# Fitting a minibinder to a YceI-like domain

This site asks a binder to cover greasy loop residues while accommodating the charged and polar side chains beside them. The target is a lipid/polyisoprenoid-binding YceI-like domain-containing protein from Bacteroidota.

Target sequence: MSTIKWIIDPTHSEVSFKVKHLVISTVTGYFKKFEGAAEVSSEDFDGATVGFTADIDSIDTNQSDRDNHLKSADFFDAANHPKLSFEGKIAKNGGDYSLVGNLTMRGTTKEIELDVTFGGVVADPYGQTKAGFEIEGKVNRKDFGLSWSAITEAGSVVVSDQVRLILSVQLVKQA

Starting 64-residue minibinder: ETLEERLYRLIGELEPIANKDQQKALMWAVNLVEEAKDPEEREEIVREELAIFKKLKAELEAAQ

This is the structural model for those sequences.
């Protein structure tokens, strides 16, 4: 069966992450430059193959010194690893969706599973066909070598090991 | 002296004796206080950070 390419609409998509600092604090960051595509054989997206990249230099936590720290060798090491990438497959199981694939970050590749909520397909007044997705997951940053911890007896309190991934994505059907 | 003033004084005491990693932890701490808009949430952050950095000070002084 042939597939149709769908491309991420960066102006209507958001790629974010959250980490905990202290019990009550959450730091939210965004990747402001990214691209992605899916090869889709049916509009329920079951079996669609996806590819995604984001520019590490585009990190924005609204604090420039924190952004620079996240780009440094302590975390992403953007000078040597300028992009993160993901390749995977969407699976529908009943009413539930998942996205399973390989995340490459800081030069390490690990298989992850993300929870997907499919928002449906719509046509806009200009003839574009779009699909909306909410994607969430968790990774342990140290599995990818993003290993910096504050060196105190309370060192792990500064930045949590668990990182929540939160993506709001619109895809635009090509041809 | 407010709790927040006490925290910033403690951070100022730590900066000259902290290593580079510890200085980055101090930077994260200041950033979190500054971005908290709700006064009750801000005070909770300050209390947590005071506890963490009092322990750090004790460790650094014991190591000298």
């Amino acid at each position: 069966m042939s597939t149709i390419k769908w491309i991420i609409d960066p102006t209507h998509s958001e790629v974010s992450f959250k980490v905990k600092h202290l019990v009550i604090s959450t730091v939210t960051g965004y990747f402001k430059k990214f691209e992605g595509a899916a090869e889709v054989s049916s509009e329920d997206f079951d079996g669609a193959t996806v590819g995604f990249t984001a520019d590490i230099d585009s990190i924005d936590t609204n604090q420039s010194d924190r952004d620079n720290h996240l780009k440094s060798a302590d975390f992403f090491d953007a000078a040597n690893h300028p992009k993160l990438s993901f390749e995977g497959k969407i699976a529908k199981n009943g009413g539930d969706y998942s996205l399973v694939g390989n995340l490459t970050m800081r030069g390490t590749t690990k298989e992850i599973e993300l929870d997907v909520t499919f928002g449906g397909v719509v046509a806009d007044p200009y003839g574009q066909t779009k699909a909306g997705f909410e994607i969430e997951g968790k990774v342990n940053r140290k599995d990818f070598g993003l290993s910096w911890s504050a060196i105190t007896e309370a060192g792990s309190v500064v930045v949590s090991d668990q990182v929540r991934l939160i993506l709001s994505v619109q895809l635009v059907k090509q041809a | 002296e407010t709790l927040e003033e006490r925290l910033y004084r403690l951070i100022g005491e730590l900066e000259p004796i902290a290593n580079k990693d510890q200085q980055k932890a101090l930077m994260w701490a200041v950033n979190l206080v500054e971005e908290a808009k709700d006064p009750e949430e801000r005070e909770e952050i300050v209390r947590e950070e005071l506890a963490i950095f009092k322990k750090l000070k004790a460790e650094l002084e014991a190591a000298q």

All structures, and all judgments of whether binding rises, falls or holds, are computed rather than measured. Each round alters the parent, meaning the best design so far, which meets the target through helices 2 and 3.

## Polar contacts and the neighboring loops

Binder Glu35 forms a salt bridge with target Arg66, and binder Ile45 rests on target Ile24. Is the E35L+I45L variant predicted to bind more strongly?

No, it appears to bind far more weakly, with no reliable placement on the target. Losing the charge pair may contribute, but the substitutions cannot be separated here.

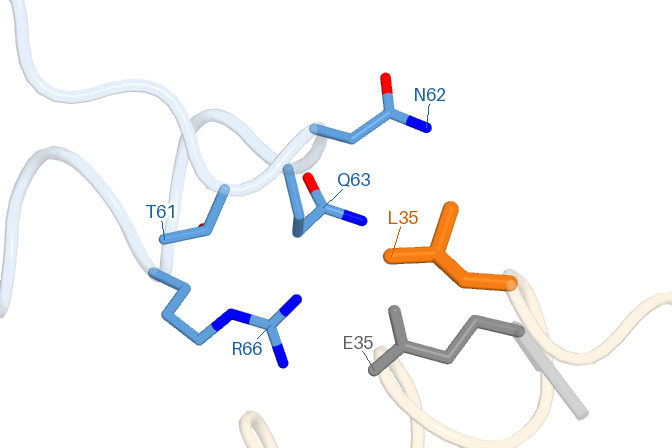
E35L beside target Thr61, Asn62, Gln63 and Arg66, with the old side chain gray, the new one orange and target residues blue. Throughout, dashed lines are the polar contacts of just the one model drawn; the description keeps to bonds found in a majority of the models.

Binder Asp21 hydrogen-bonds to target Trp148 but lies near the like charge of target Asp74. Does D21N weaken predicted binding?

No, it is about unchanged, and the parent stays. Asn21 keeps the bond, leans on Trp148 and bonds to the backbone of target Ser149, while binder Ile52 reaches target Leu22. The like charges apparently cost little.

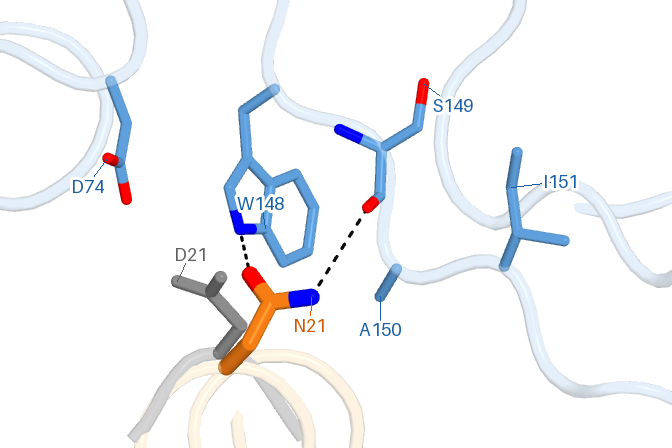
D21N with target Asp74, Trp148, Ser149, Ala150 and Ile151.

Is D21M, replacing that same partner of target Trp148, a predicted gain or loss?

Seemingly a loss. Binder Met21 and Ala25 both touch Trp148, but the hydrogen bond is gone. Since Asn keeps the bond and is tolerated, bonding probably matters more here than charge.

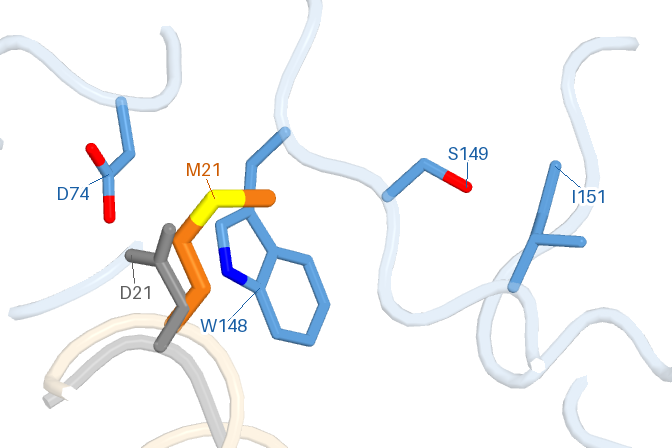
D21M with target Asp74, Trp148, Ser149 and Ile151.

D21I+E44H replaces that aspartate along with binder Glu44, which lies against target Ile24. Is this variant expected to hold on more tightly?

Seemingly not; its modelled grip loosens greatly, and its position becomes uncertain. An isoleucine side chain cannot hydrogen-bond to target Trp148, though either substitution could be responsible.

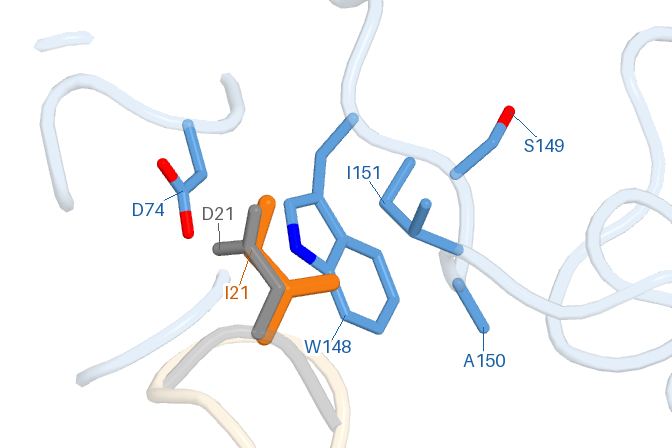
D21I laid onto the parent's pose, with target Asp74, Trp148, Ser149, Ala150 and Ile151.

## Around target Arg66 and along binder helix 3

Is E35Y, which puts an aromatic ring in place of the binder's salt bridge to target Arg66, predicted to bind more strongly?

No, it appears to bind much more weakly. No dependable complex emerges, perhaps because tyrosine both removes the charge and adds bulk.

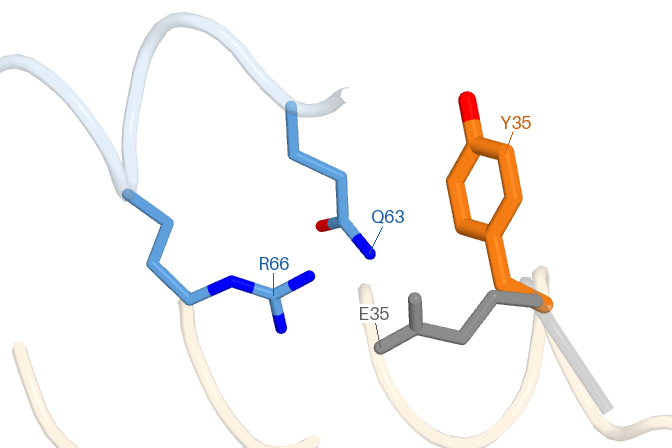
E35Y with target Gln63 and Arg66.

Binder Asn31 touches target Gln63 and hydrogen-bonds to target Asp65. Does N31K make a weaker binder in the prediction?

Yes, far weaker, with no settled binding arrangement. A long, positive side chain may sit poorly near target Arg66, despite the neighboring Asp65.

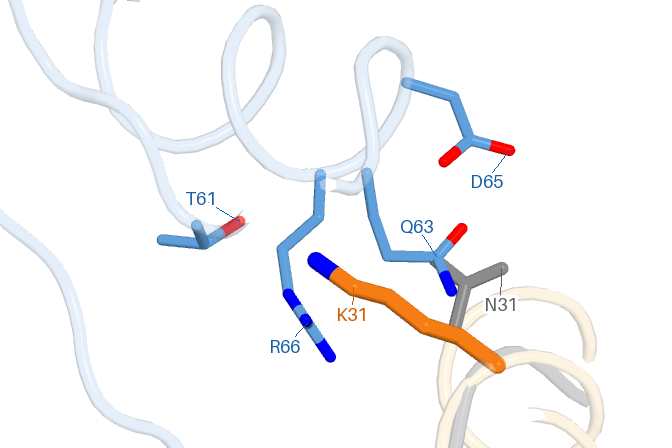
N31K laid onto the parent's pose, with target Thr61, Gln63, Asp65 and Arg66.

On helix 3, binder Glu49 rests against target Leu22. Would you call E49F a gain or a loss for computed binding?

Seemingly a large loss. The variant cannot be placed with confidence, and the contacts do not explain why, since phenylalanine would ordinarily suit a leucine neighbor.

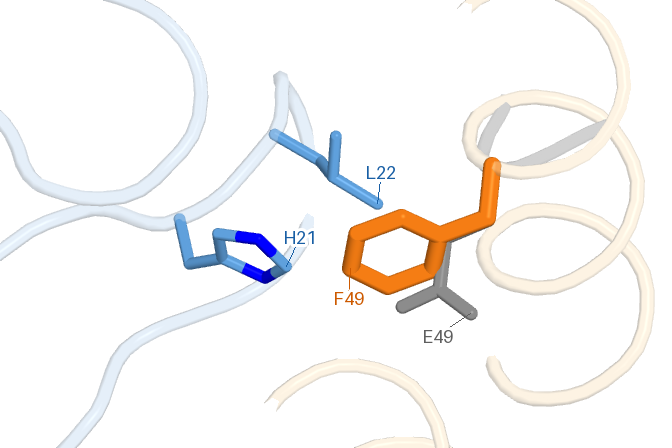
E49F laid onto the parent's pose, with target His21 and Leu22.

Does E35H, which gives target Arg66 a histidine in place of its acidic partner, tighten the modelled hold?

Seemingly not; the predicted grip loosens sharply, leaving no trustworthy geometry. Histidine is mostly neutral and probably cannot replace the charge pair.

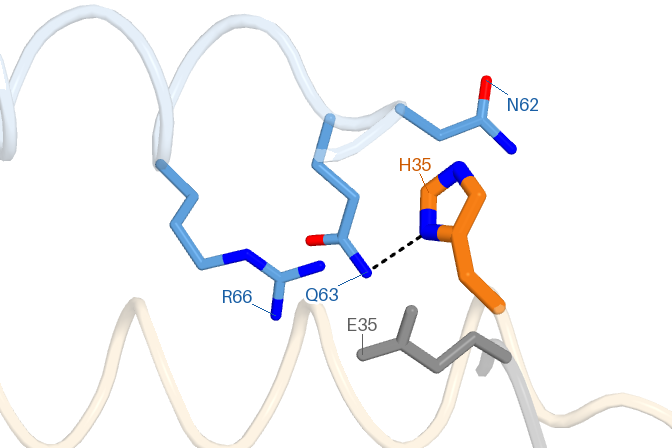
E35H with target Asn62, Gln63 and Arg66.

E35Q turns the acid facing target Arg66 into an amide of similar shape. Is it predicted to bind more strongly?

No, it appears to bind more weakly. Binder Gln35 hydrogen-bonds to Arg66 and to the backbone of target Thr26, but the salt bridge is lost. With shape nearly preserved, charge is the likely difference.

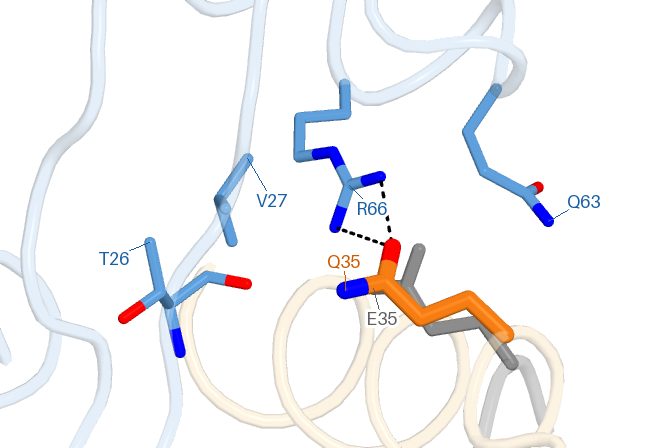
E35Q with target Thr26, Val27, Gln63 and Arg66.

Binder Lys55, on helix 3, makes no lasting target contact. Does K55Y weaken computed binding?

Yes, greatly, and the binder has no clear placement. No lost contact at this position accounts for the result.

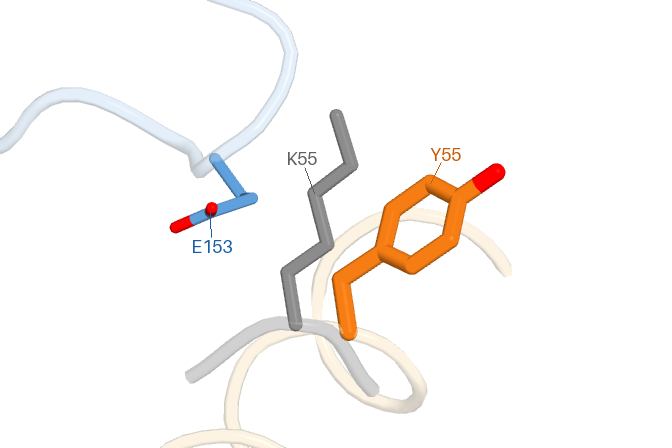
K55Y with target Glu153.

E35D shortens the binder acid that pairs with target Arg66. Is that a predicted gain or loss?

Seemingly a gain, and this variant becomes the parent. Asp35 keeps the salt bridge and hydrogen-bonds to target Gln63. Binder Asn31 and Glu34 also gain bonds to Gln63, and Asn31 now touches Arg66. Keeping the charge on a shorter side chain probably lets this polar network fit together more closely.

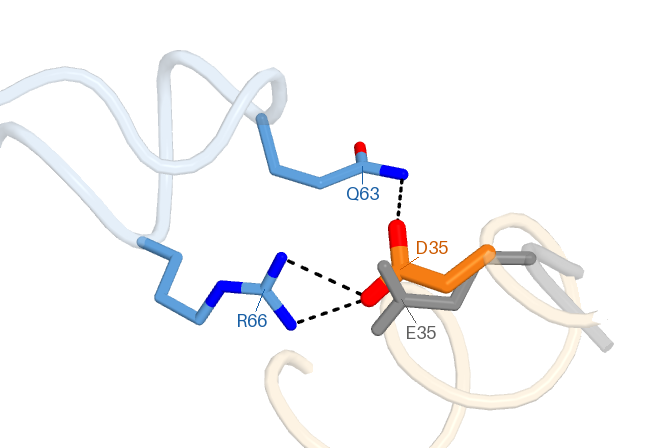
E35D with target Gln63 and Arg66.

## The middle of binder helix 2

Binder Met27 lies across target Asp65, Arg66 and His69. Is the M27Y variant expected to hold on more tightly?

Seemingly not; its computed grip is far looser, with no convincing bound position. A rigid ring may fail to follow the target helix as flexible methionine does.

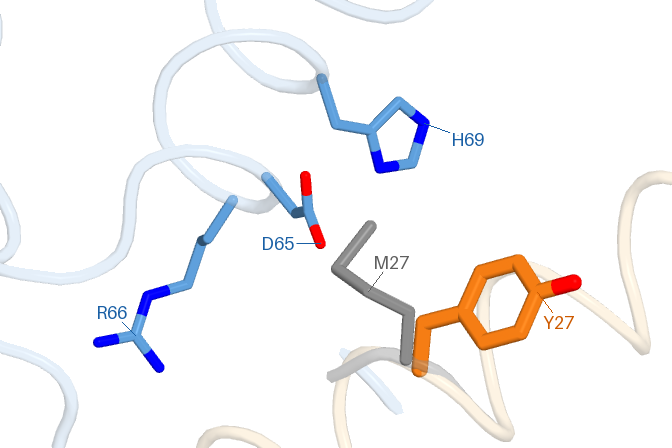
M27Y with target Asp65, Arg66 and His69.

Binder Lys24 touches target His69 and Trp148 and forms a salt bridge with target Asp74. Binder Asn31 bonds to target Gln63 and touches target Arg66. Is K24H+N31Q predicted to bind more strongly?

No, it appears far weaker. His24 keeps both ring contacts and bonds to His69 but loses the salt bridge, while Gln31 merely touches Gln63. New contacts with target Leu22 and Ala154 apparently cannot compensate. Either substitution may contribute.

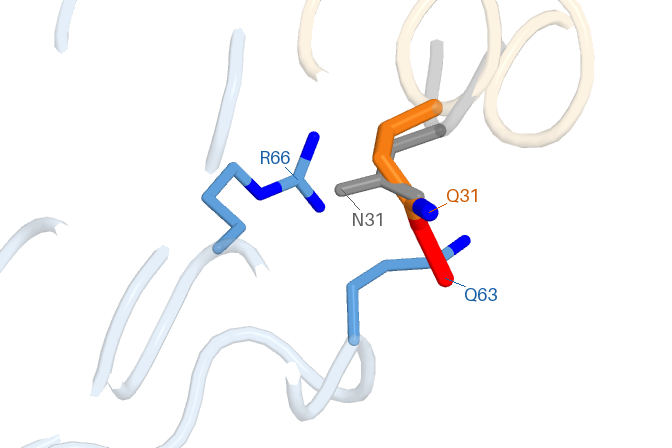
N31Q with target Gln63 and Arg66.

Does N31H, replacing that same neighbor of target Gln63 and Arg66, make a weaker binder as modelled?

Yes, weaker. His31 still touches both, and binder Glu59 meets target Glu153, but a backbone hydrogen bond between position 31 and Gln63 disappears. The larger ring probably fits the network less well.

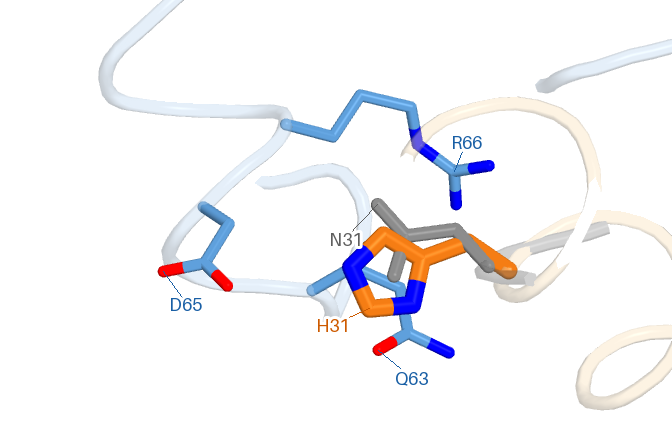
N31H with target Gln63, Asp65 and Arg66.

M27Y+N31Y replaces binder residues that together cover target Gln63, Asp65, Arg66 and His69. Would you expect a gain or a loss?

The prediction is a large loss, with no reliable arrangement of the complex. Crowding is plausible, though M27Y already fares badly alone, so the share due to N31Y is unknown.

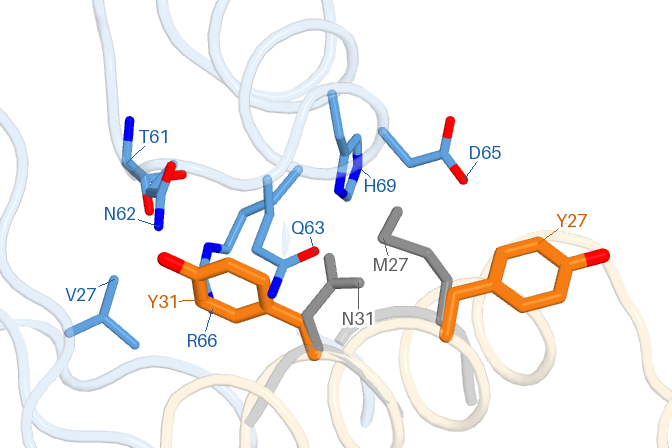
M27Y+N31Y laid onto the parent's pose, with target Val27, Thr61, Asn62, Gln63, Asp65, Arg66 and His69.

## Across binder helices 2 and 3

Binder Leu32 sits against target His21 and Ser25, while binder Glu41 has no steady target partner. Does L32A+E41Y hold on more tightly in the prediction?

Seemingly yes, by a wide margin, and both substitutions join the parent. Ala32 only grazes target His21, Ser25 and Arg66, while Tyr41 rests on Ser25 and hydrogen-bonds to the backbone of target Ile24. That isoleucine now meets binder Ile45 instead of Glu44, and binder Ala25 and Trp28 reach target Val158 and Val27, respectively. Alanine may make room while tyrosine anchors helix 3, but neither is tested alone.

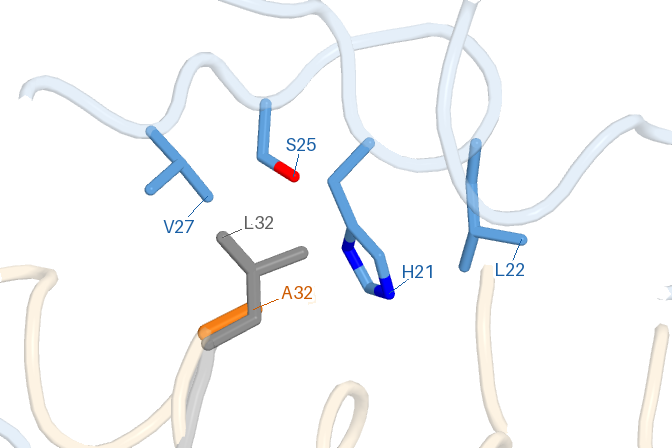
L32A with target His21, Leu22, Ser25 and Val27.

Binder Asn31 now bonds to target Gln63 and Asp65, and binder Ile52 contacts target Leu22 and Thr152. Is N31W+I52T predicted to bind more strongly?

No, it appears weaker. Trp31 touches target Gln63, Asp65 and Arg66 without hydrogen bonds, and Thr52 only brushes target Leu22 and Ser156. Binder Met27 loses its contacts, although binder Ala32 gains one with target His21 and binder Glu48 engages target Ile24. Lost bonding and reduced nonpolar contact could both matter.

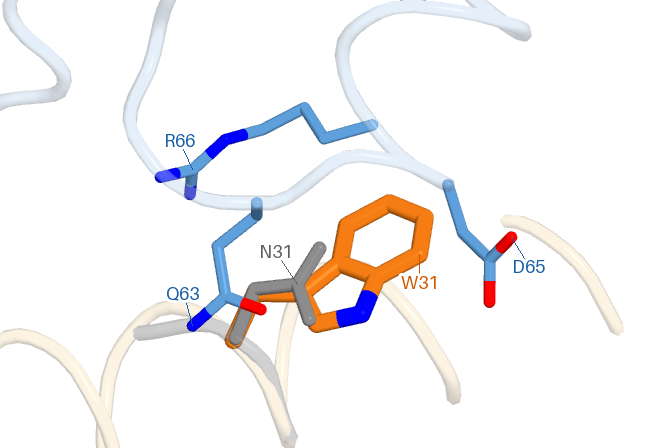
N31W with target Gln63, Asp65 and Arg66.

## The whole interface

The best design carries L32A+E35D+E41Y and is predicted to bind far better than the start, with a confidently modelled interface.

Final sequence: ETLEERLYRLIGELEPIANKDQQKALMWAVNAVEDAKDPEYREEIVREELAIFKKLKAELEAAQ

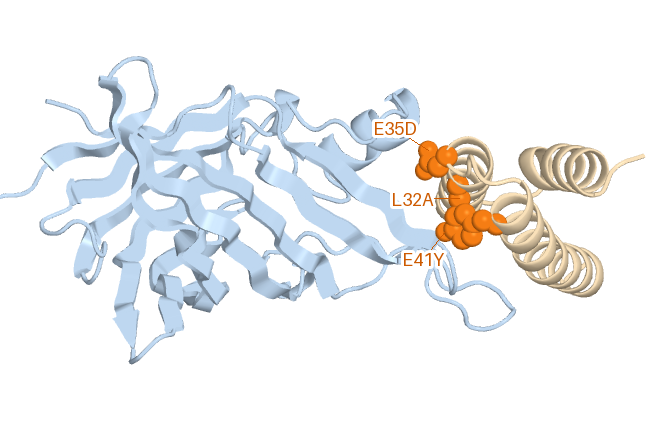
The final complex, with the target pale blue, the binder pale orange and the side chains changed by L32A+E35D+E41Y as orange spheres.

The predictions favor a nonpolar center bordered by closely fitted polar groups. Binder Trp28, never varied, supplies that center against target His21, Val27, Arg66, Leu70, Phe75, Val158 and Val159, and bonds to target His69. On helix 3, binder Ile45, Glu48 and Ile52 cover the target stretch from Leu22 to Ser25.

Around them, the favored binder has a short acid at 35 for target Arg66, a small amide at 31 for target Gln63 and Asp65, and a hydrogen-bonding Asp or Asn at 21 for target Trp148. It keeps flexible Met27 and the Lys24 salt bridge to target Asp74, and combines small Ala32 with aromatic Tyr41.

The predictions disfavor neutral residues at binder position 35, larger ones at 31, nonpolar ones at 21, and the aromatic replacements tried at 27, 49 and 55.